# Fitting a minibinder to a bacterial sigma factor

How does a small protein grip a surface that is both greasy and charged? This helical site on a bacterial RNA polymerase sigma factor mixes leucines and aromatic rings with glutamates and arginines. A binder has to cover the nonpolar patches while leaving each nearby charge with either water or a partner.

Target sequence: MVGKSSERPTKSGTRVARLRSTSTPAKVGAVVDSDQELMQRIGQGDRDACQLLVERHLDRILAFSERTLGNRSEAEEVSQEVFTRVWLHASRWKPTEAKVTTWLFRIAMNLCLNRIAKHRETTLEGRAEPASDQALPATQIAQKELSWHVNRALQELPEKQRIAINLCHYQGWKNSEAASIMNLSLEAVESLLARGRRGLKKKLSGIGPDLLQGET

Starting binder, 72 residues: MKKKKKKKKKKPRFAMRVLRKFRKLWRRLRKILERIFGGKNPDSSHSIFRFYMFLTFEIVMTAMDKYYNSDL

Folding the sequences together gives this model.
């Protein structure tokens, strides 16, 4: 009669993690604070945490702003304003509202839209063209001529179509995430993308020298 | 009393004003730095931008600290 069975060492992973002692398991000392942890530290006045957040996200914010505005100098200014606003408002940021990156891109987008609106008003009253679009001869072909033509065509799109393409294609946001950044429905973002892509196709086909189409 | 309230309620506007003033100065300085460093390769332009980012950020934070400490 076997009234007592031994305990079940059915845990197949019993002590397996200790078989090799010479390997340095993923050391926690290489732990990088999450964006949420950085935001908490920034809210407490930690300048080093702010520097880390800047280093982590600056290139994306700068690239987004430059592609949206078509002007590197203004994009640099937008990028600085984004992280200044982070410093000023981090103590009130709540992780349940959105990812930190969603918040960063919302700030960047809004700053870009404000600048675009101001440029439209200045153009109506006179001229203050901040972007020097090259009036180059049609035969001047740069080493990255397709990329140059695409960026030019993007600048000719309505700004919301340009922003949607920027977020989803260049920044890699899912359409639903771009909708959250833009404060639009998913369907509205999909409509902007469809219209923007059609506009790009038309503008690239309409370039005076049709060399891009003949080179294939 | 009013001073302390105005300081706390005007913190973002003060920081933005400091940023705008430094930005005007920086536009002139950047042309000089680009002439010195940016003519050598494109990576120098990015390094100049990173310098601008951290310098401007330090200036804004330092100005904010002085603003809150000056009305003691």
């Amino acid at each position: 009669m076997v009234g007592k069975s031994s305990e079940r060492p059915t845990k197949s992973g019993t002590r397996v993690a200790r078989l090799r002692s010479t390997s340095t398991p993923a050391k926690v000392g290489a732990v990088v604070d999450s964006d949420q942890e950085l935001m908490q530290r920034i809210g407490q006045g930690d300048r080093d945490a702010c520097q880390l957040l800047v280093e982590r996200h600056l290139d994306r914010i700068l690239a987004f702003s430059e592609r949206t505005l078509g002007n590197r100098s203004e994009a640099e200014e937008v990028s600085q304003e984004v992280f200044t606003r982070v410093w000023l408002h981090a103590s009130r940021w709540k992780p349940t509202e959105a990812k930190v990156t969603t918040w960063l891109f919302r700030i960047a987008m809004n700053l870009c839209l404000n600048r675009i609106a101001k440029h439209r008003e200045t153009t109506l009253e006179g001229r203050a063209e901040p972007a020097s679009d090259q009036a180059l001869p049609a035969t001047q072909i740069a080493q990255k001529e397709l990329s140059w033509h695409v960026n030019r065509a993007l600048q000719e799109l309505p700004e919301k179509q340009r922003i949607a393409i920027n977020l989803c294609h260049y920044q890699g946001w899912k359409n639903s995430e771009a909708a959250s950044i833009m404060n639009l429905s998913l369907e509205a973002v999909e409509s902007l993308l469809a219209r923007g892509r059609r506009g790009l196709k038309k503008k690239l086909s309409g370039i005076g020298p049709d060399l891009l189409q003949g080179e294939t | 009393m009013k001073k302390k309230k105005k300081k706390k309620k005007k913190k973002p506007r003060f920081a933005m004003r400091v940023l705008r003033k430094f930005r005007k100065l920086w536009r002139r300085l950047r042309k000089i730095l680009e002439r010195i460093f940016g003519g050598k390769n494109p990576d120098s332009s990015h390094s100049i931008f990173r310098f601008y980012m951290f310098l401007t950020f330090e200036i804004v934070m330092t100005a904010m600290d002085k603003y809150y400490n000056s009305d003691l």

Every structure and binding effect here comes from computation, with none measured at the bench. Each step makes several replacements in the baseline, the best design so far, so no single replacement can claim an outcome. Replaced residues always belong to the binder.

## Step 1

Do R23→K, F49→S and Y52→H damage the interface?

Yes, predicted binding suffers badly. In the baseline, F49 lies against target L58, L62 and E76, while Y52 meets target Q80 and R23 meets target E77. The variant cannot be placed reliably. Serine probably leaves the two leucines uncovered, though the other replacements may share the blame.

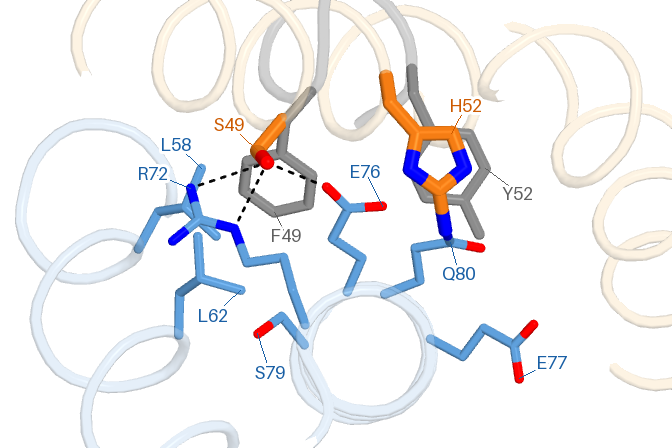
F49→S and Y52→H near target L58, L62, E76 and Q80, with old side chains gray, new ones orange and target residues blue. Throughout, dashed lines are the polar contacts of just the one model drawn; the text follows the consensus of the predictions, so the two can differ.

## Step 2

M16→K with F57→W: good idea or bad idea for binding?

Bad idea; predicted binding drops sharply, and no dependable complex emerges. M16 normally touches target L88, and F57 touches target C50 and W87. Lysine brings charge to a nonpolar contact, and tryptophan may be too bulky.

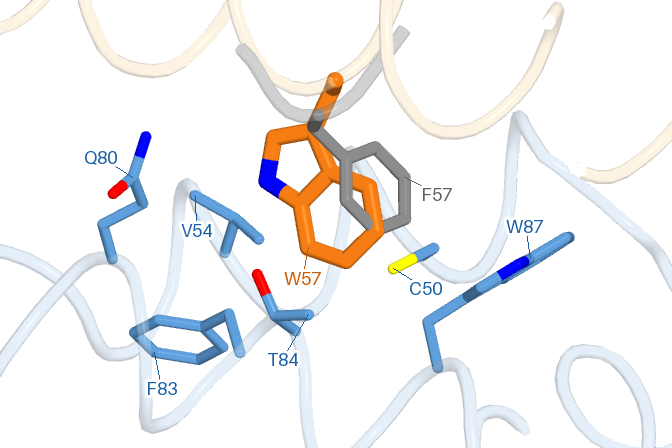
F57→W among target C50, V54, F83 and W87.

## Step 3

Is the variant with F54→G and E58→D worse at binding than the baseline?

Yes, it is predicted to be worse, and its placement is uncertain. F54 rests on target Q51, and E58 forms a salt bridge with target R47. Glycine may loosen the binder's second helix, while aspartate shortens the acid's reach.

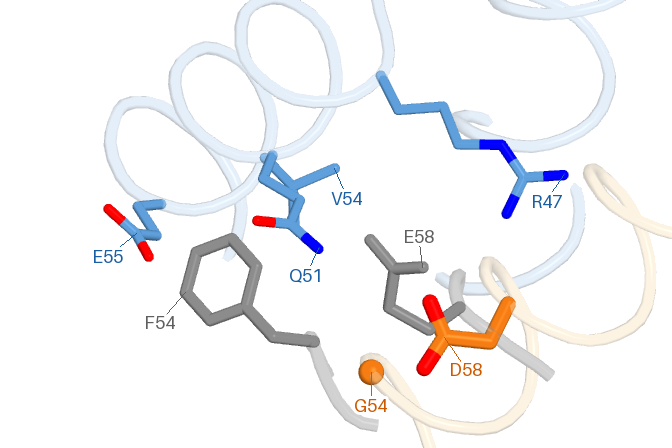
F54→G and E58→D beside target R47, Q51, V54 and E55.

## Step 4

Up, down or flat: how do A15→I and M53→N affect binding?

Down, in the prediction, with no trustworthy bound structure. A15 touches target L88, and M53 nestles among target L58, S79, Q80 and F83. Short, polar asparagine is probably a poor filler for that partly greasy hollow.

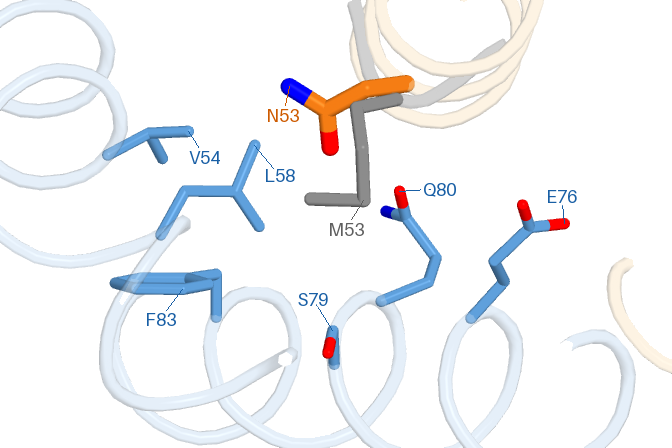
M53→N, overlaid on the baseline pose, near target L58, S79, Q80 and F83.

## Step 5

Do K8→R, P12→E and R23→I weaken the interaction?

No, the modelled interaction tightens, and this variant becomes the baseline. Where proline only grazes target L88, E12 lies against it, hydrogen-bonds to target H89 and forms a salt bridge with target R92. I23 keeps the contact with target E77 without holding a positive charge near target R115. Both replacements plausibly improve the charge match. R8 gains a contact with target R92, despite their like charges.

Elsewhere, binder W26 gains a hydrogen bond to target E76.

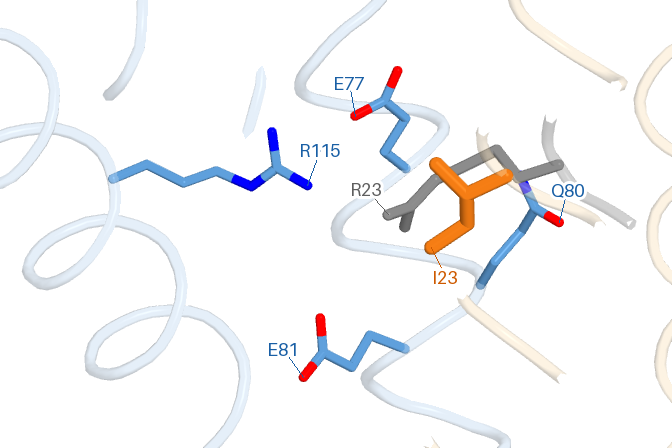
R23→I beside target E77, Q80, E81 and R115.

## Step 6

Quick check on R30→N and F57→M: gain, loss or wash?

A predicted gain, and both carry forward. N30 gives up a salt bridge with target E76 but escapes the like charge of target R72. In this baseline F57 touches target V54, F83 and T84, and M57 keeps the latter two. Its flexible chain may let the helices settle better, since binder E12 gains a salt bridge with target R85 and binder M16 reaches target T84.

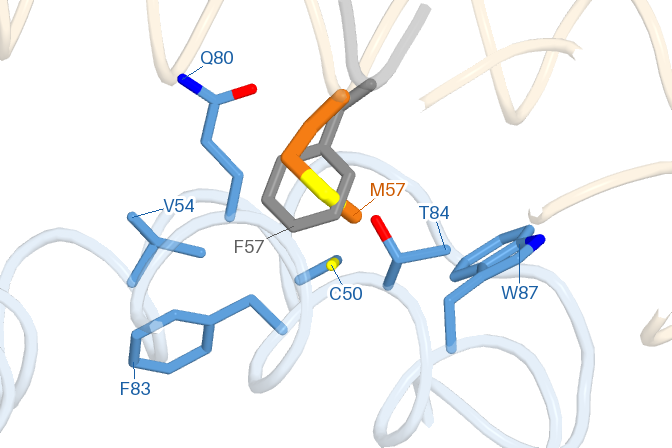
F57→M among target V54, F83, T84 and W87.

## Step 7

Can you tell me whether N30→V and F54→A harm the interface?

No harm is predicted: binding likely holds, and the baseline stays. Neither residue at position 30 makes a lasting target contact. A54 loses the ring's packing against target Q51, V54 and E55 but makes a backbone hydrogen bond to Q51, so the ring seems dispensable.

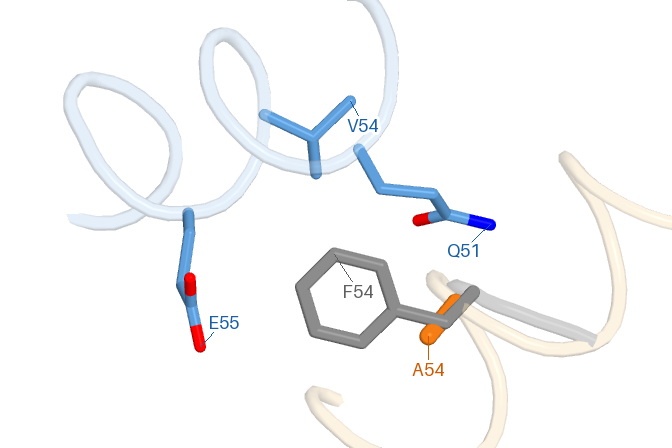
F54→A beside target Q51, V54 and E55.

## Step 8

K11→H, E12→F and Y52→L: good idea or bad?

Bad idea; expected binding falls steeply. F12 still touches target L88 but cannot form the salt bridge with target R85. H11 loses only a glancing contact with target L88, and position 52 skims target Q80 either way, which makes the missing acid the likeliest cause.

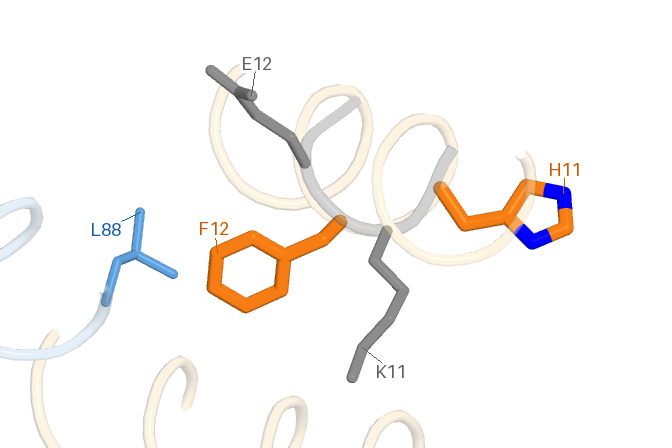
E12→F and K11→H near target L88, with the old binder overlaid on the new pose.

## Step 9

Does the variant with E12→M, R27→M and M61→K bind worse than the baseline?

Yes, it is predicted to be far worse, with no reliable docking. It removes the charges behind two salt bridges, E12 to target R85 and R27 to target E77. It also puts lysine where M61 touches target R47, C50 and W87, possibly repelling that arginine.

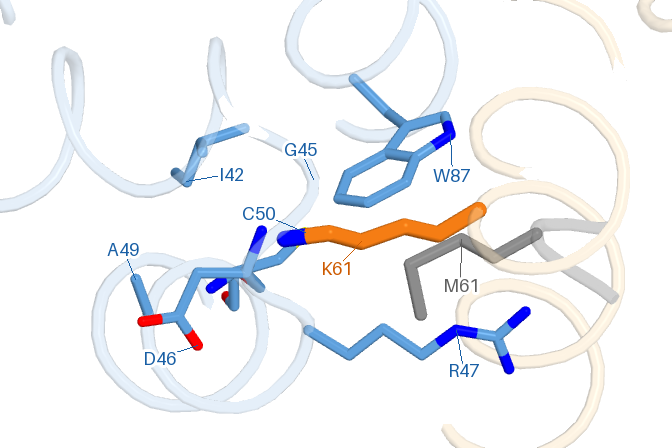
M61→K, overlaid on the baseline pose, near target R47, C50 and W87.

## Step 10

Do A15→L and L19→M send binding up, down or neither?

Down, as computed. L15 touches target L88 just as alanine does. L19 contacts target Q80, E81 and T84, whereas M19 keeps only T84. Binder E12 switches from target R85 to R92, and binder F49 and M53 each lose a target leucine, suggesting a shift that spreads to the second helix.

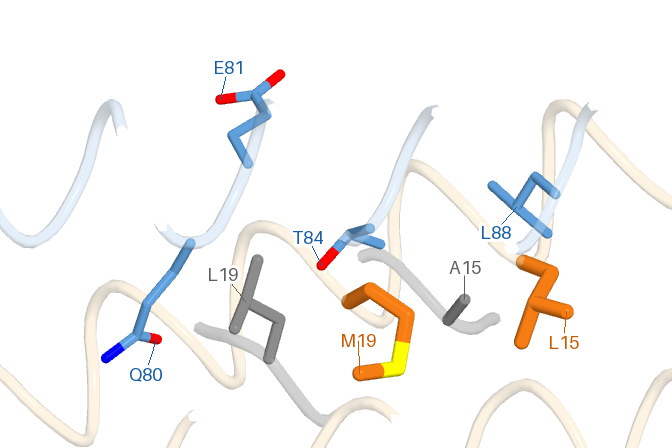
A15→L and L19→M beside target Q80, E81, T84 and L88.

## Step 11

Do R27→Q and H46→P weaken the interaction?

Yes, they are predicted to weaken it. Q27 trades the salt bridge with target E77 for hydrogen bonds to target S73 and E77. P46 loses histidine's hydrogen bonds to target D59 and R72. Either loss could matter, and proline may also disturb the helix.

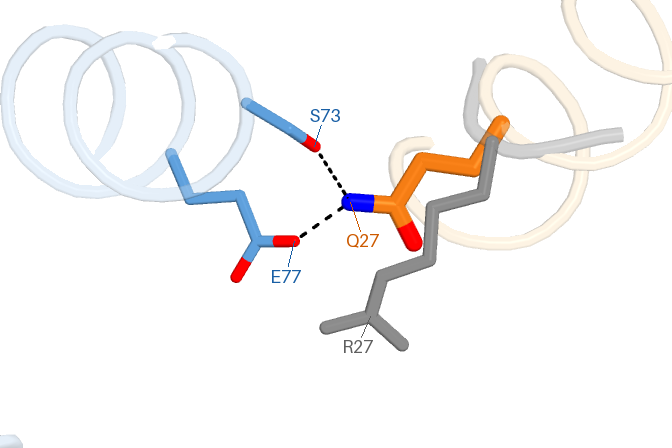
R27→Q beside target S73 and E77.

## Step 12

E58→Y with T62→S: gain, loss or wash?

A predicted loss. S62 preserves threonine's hydrogen bond to target R47, but Y58 merely brushes that arginine. The salt bridge seems to be surrendered for little in return.

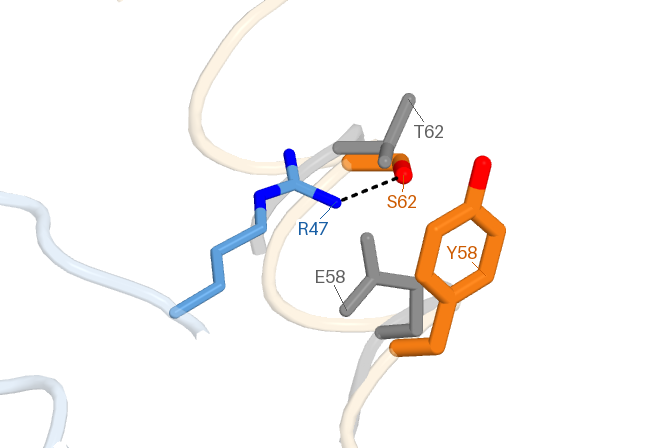
E58→Y and T62→S beside target R47.

## Step 13

Would F49→M and M57→Y damage the interface?

Yes, predicted binding suffers greatly, and the bound arrangement is uncertain. The F49 ring that spans target L58, L62, E76 and Q80 is gone. Tyrosine also brings a rigid ring and a hydroxyl to where M57 meets target F83 and T84, and may crowd that spot.

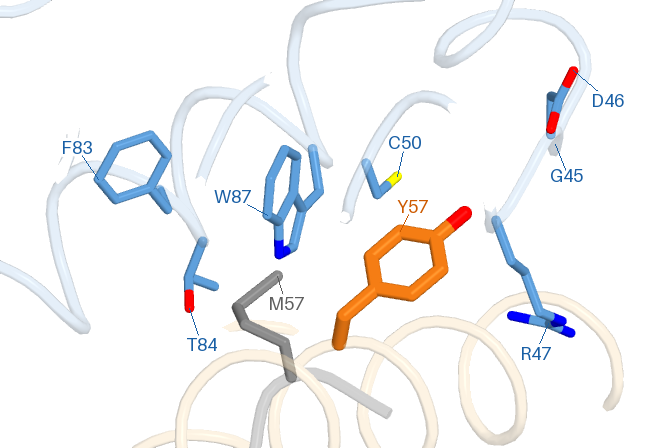
M57→Y among target C50, F83, T84 and W87.

## Step 14

How about E58→D and M61→Y: good idea or bad?

Bad idea; modelled binding plunges. D58 still pairs with target R47, and Y61 keeps target R47 and W87 while losing C50. Farther off, binder E12 loses its salt bridge with target R85. These changes do not fully explain so large a drop.

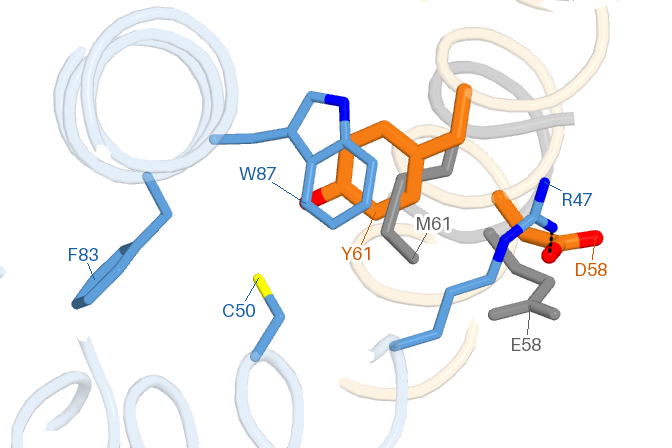
M61→Y and E58→D near target R47, C50, F83 and W87.

## Step 15

Is the variant with K11→G, E12→R and M57→Y a worse binder than the baseline?

Yes, far worse in the prediction, with no convincing fit. R12 reverses the charge that pairs with target R85, and tyrosine again displaces methionine beside target F83 and T84. K11 has little target contact to lose, although glycine may soften the first helix.

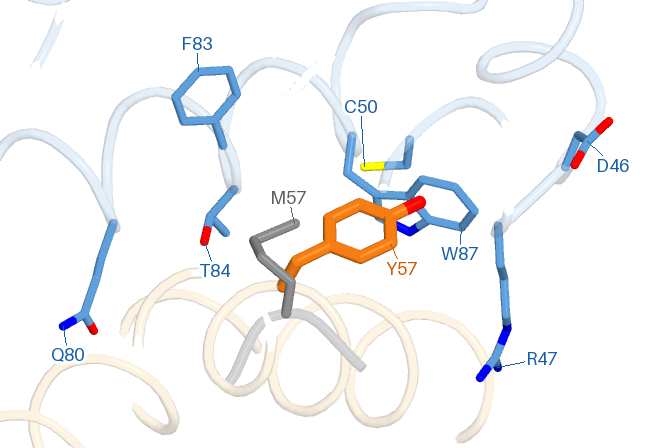
M57→Y, overlaid on the baseline pose, near target C50, F83, T84 and W87.

## Step 16

Up, down or flat: what do N30→R and M57→L do to binding?

Up, as predicted, making this the baseline. The restored R30 lies against target S73 and regains its salt bridge with target E76, despite nearby target R72. L57 keeps the contacts with target F83 and T84. Because R30 leaves in one improvement and returns in another, position 57 may matter more, with compact leucine perhaps fitting best.

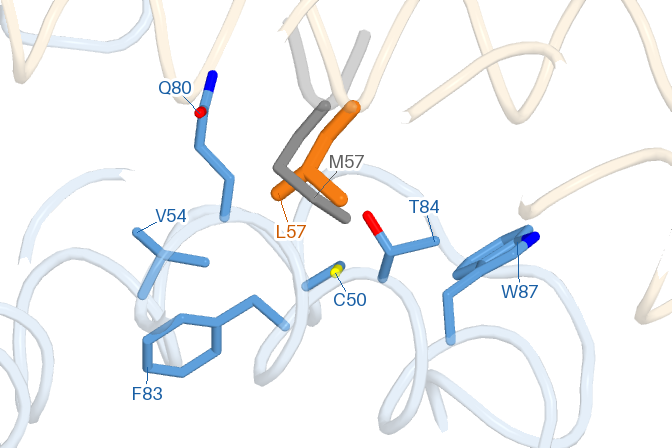
M57→L among target V54, F83, T84 and W87.

## Step 17

Do E58→F and M64→L loosen the binder's hold?

No, the predicted interaction tightens, and both join the baseline. F58 exchanges the salt bridge for packing against target R47, a contact that tyrosine scarcely makes in step 12. Aromatic rings can lie favorably along an arginine, which may repay the lost charge pair. L64 only skims target W87 and L88, where methionine rests on L88, and binder M53 gains target V54.

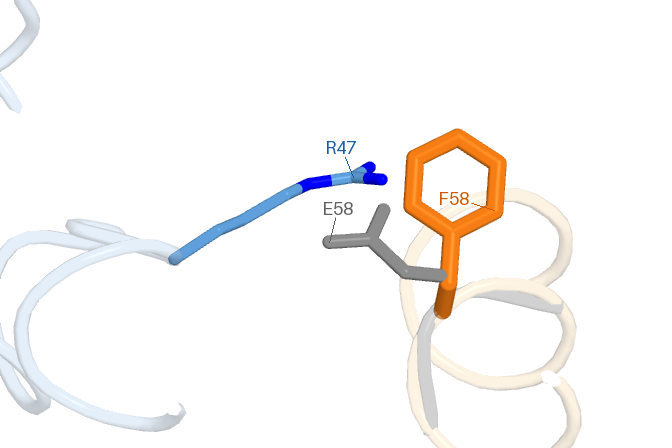
E58→F beside target R47, with the old binder overlaid on the new pose.

## Step 18

Quick check on H46→Y and F54→I: gain, loss or wash?

A predicted wash, so the baseline stays. Y46 swaps hydrogen bonds to target D59 and R72 for packing against target L58, D59 and L62, perhaps an even trade. I54 keeps target Q51 and V54 but loses E55.

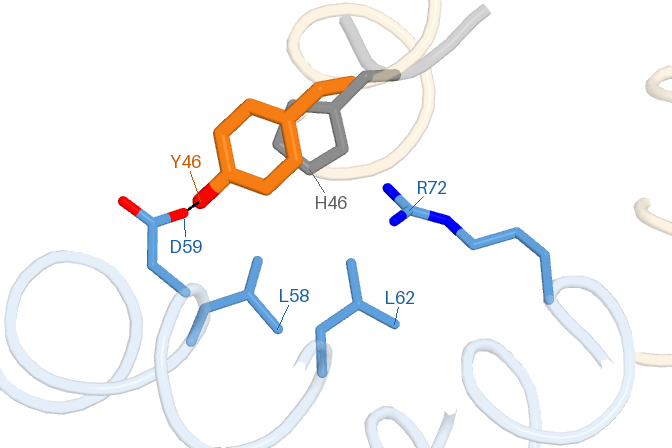
H46→Y near target L58, D59, L62 and R72.

## Which design comes out on top?

The design from step 17 does, with a confidently modelled interface and far better predicted binding than the start. It carries K8→R, P12→E, R23→I, F57→L, E58→F and M64→L.

Final sequence: MKKKKKKRKKKERFAMRVLRKFIKLWRRLRKILERIFGGKNPDSSHSIFRFYMFLTLFIVMTALDKYYNSDL

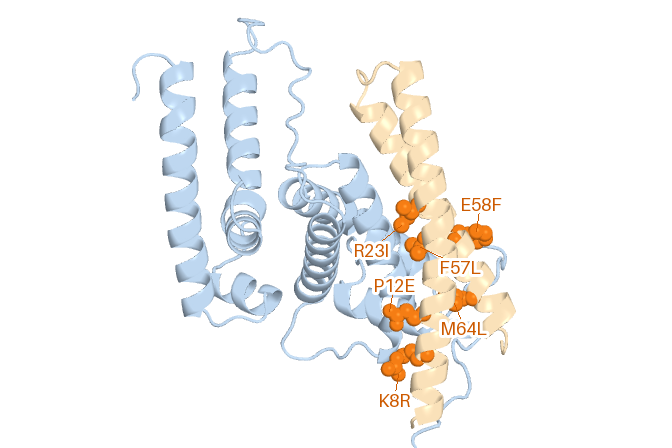
The final complex, with the target pale blue, the binder pale orange and side chains that differ from the start as orange spheres.

## What does this target want from a binder?

The predictions favor a nonpolar core on the binder's second helix: F49 over target L58 and L62, M53 and a leucine at 57 against target F83, and M61 beside target W87. Target R47 is met by binder F58, T62 and D65, which supply a ring, a hydrogen bond and a charge.

On the first helix, they favor an acid at 12 facing target R85, nonpolar residues at 15, 16, 19 and 23, and arginine at 27 facing target E77. Binder positions 30 and 54 look more forgiving, and 46 appears to accept histidine or tyrosine.

With the caution that every replacement comes in company, the predictions argue against losing the acid at 12, small polar residues at 49 or 53, tyrosine or tryptophan at 57, lysine at the nonpolar contacts 16 and 61, and new glycines or prolines in the helices.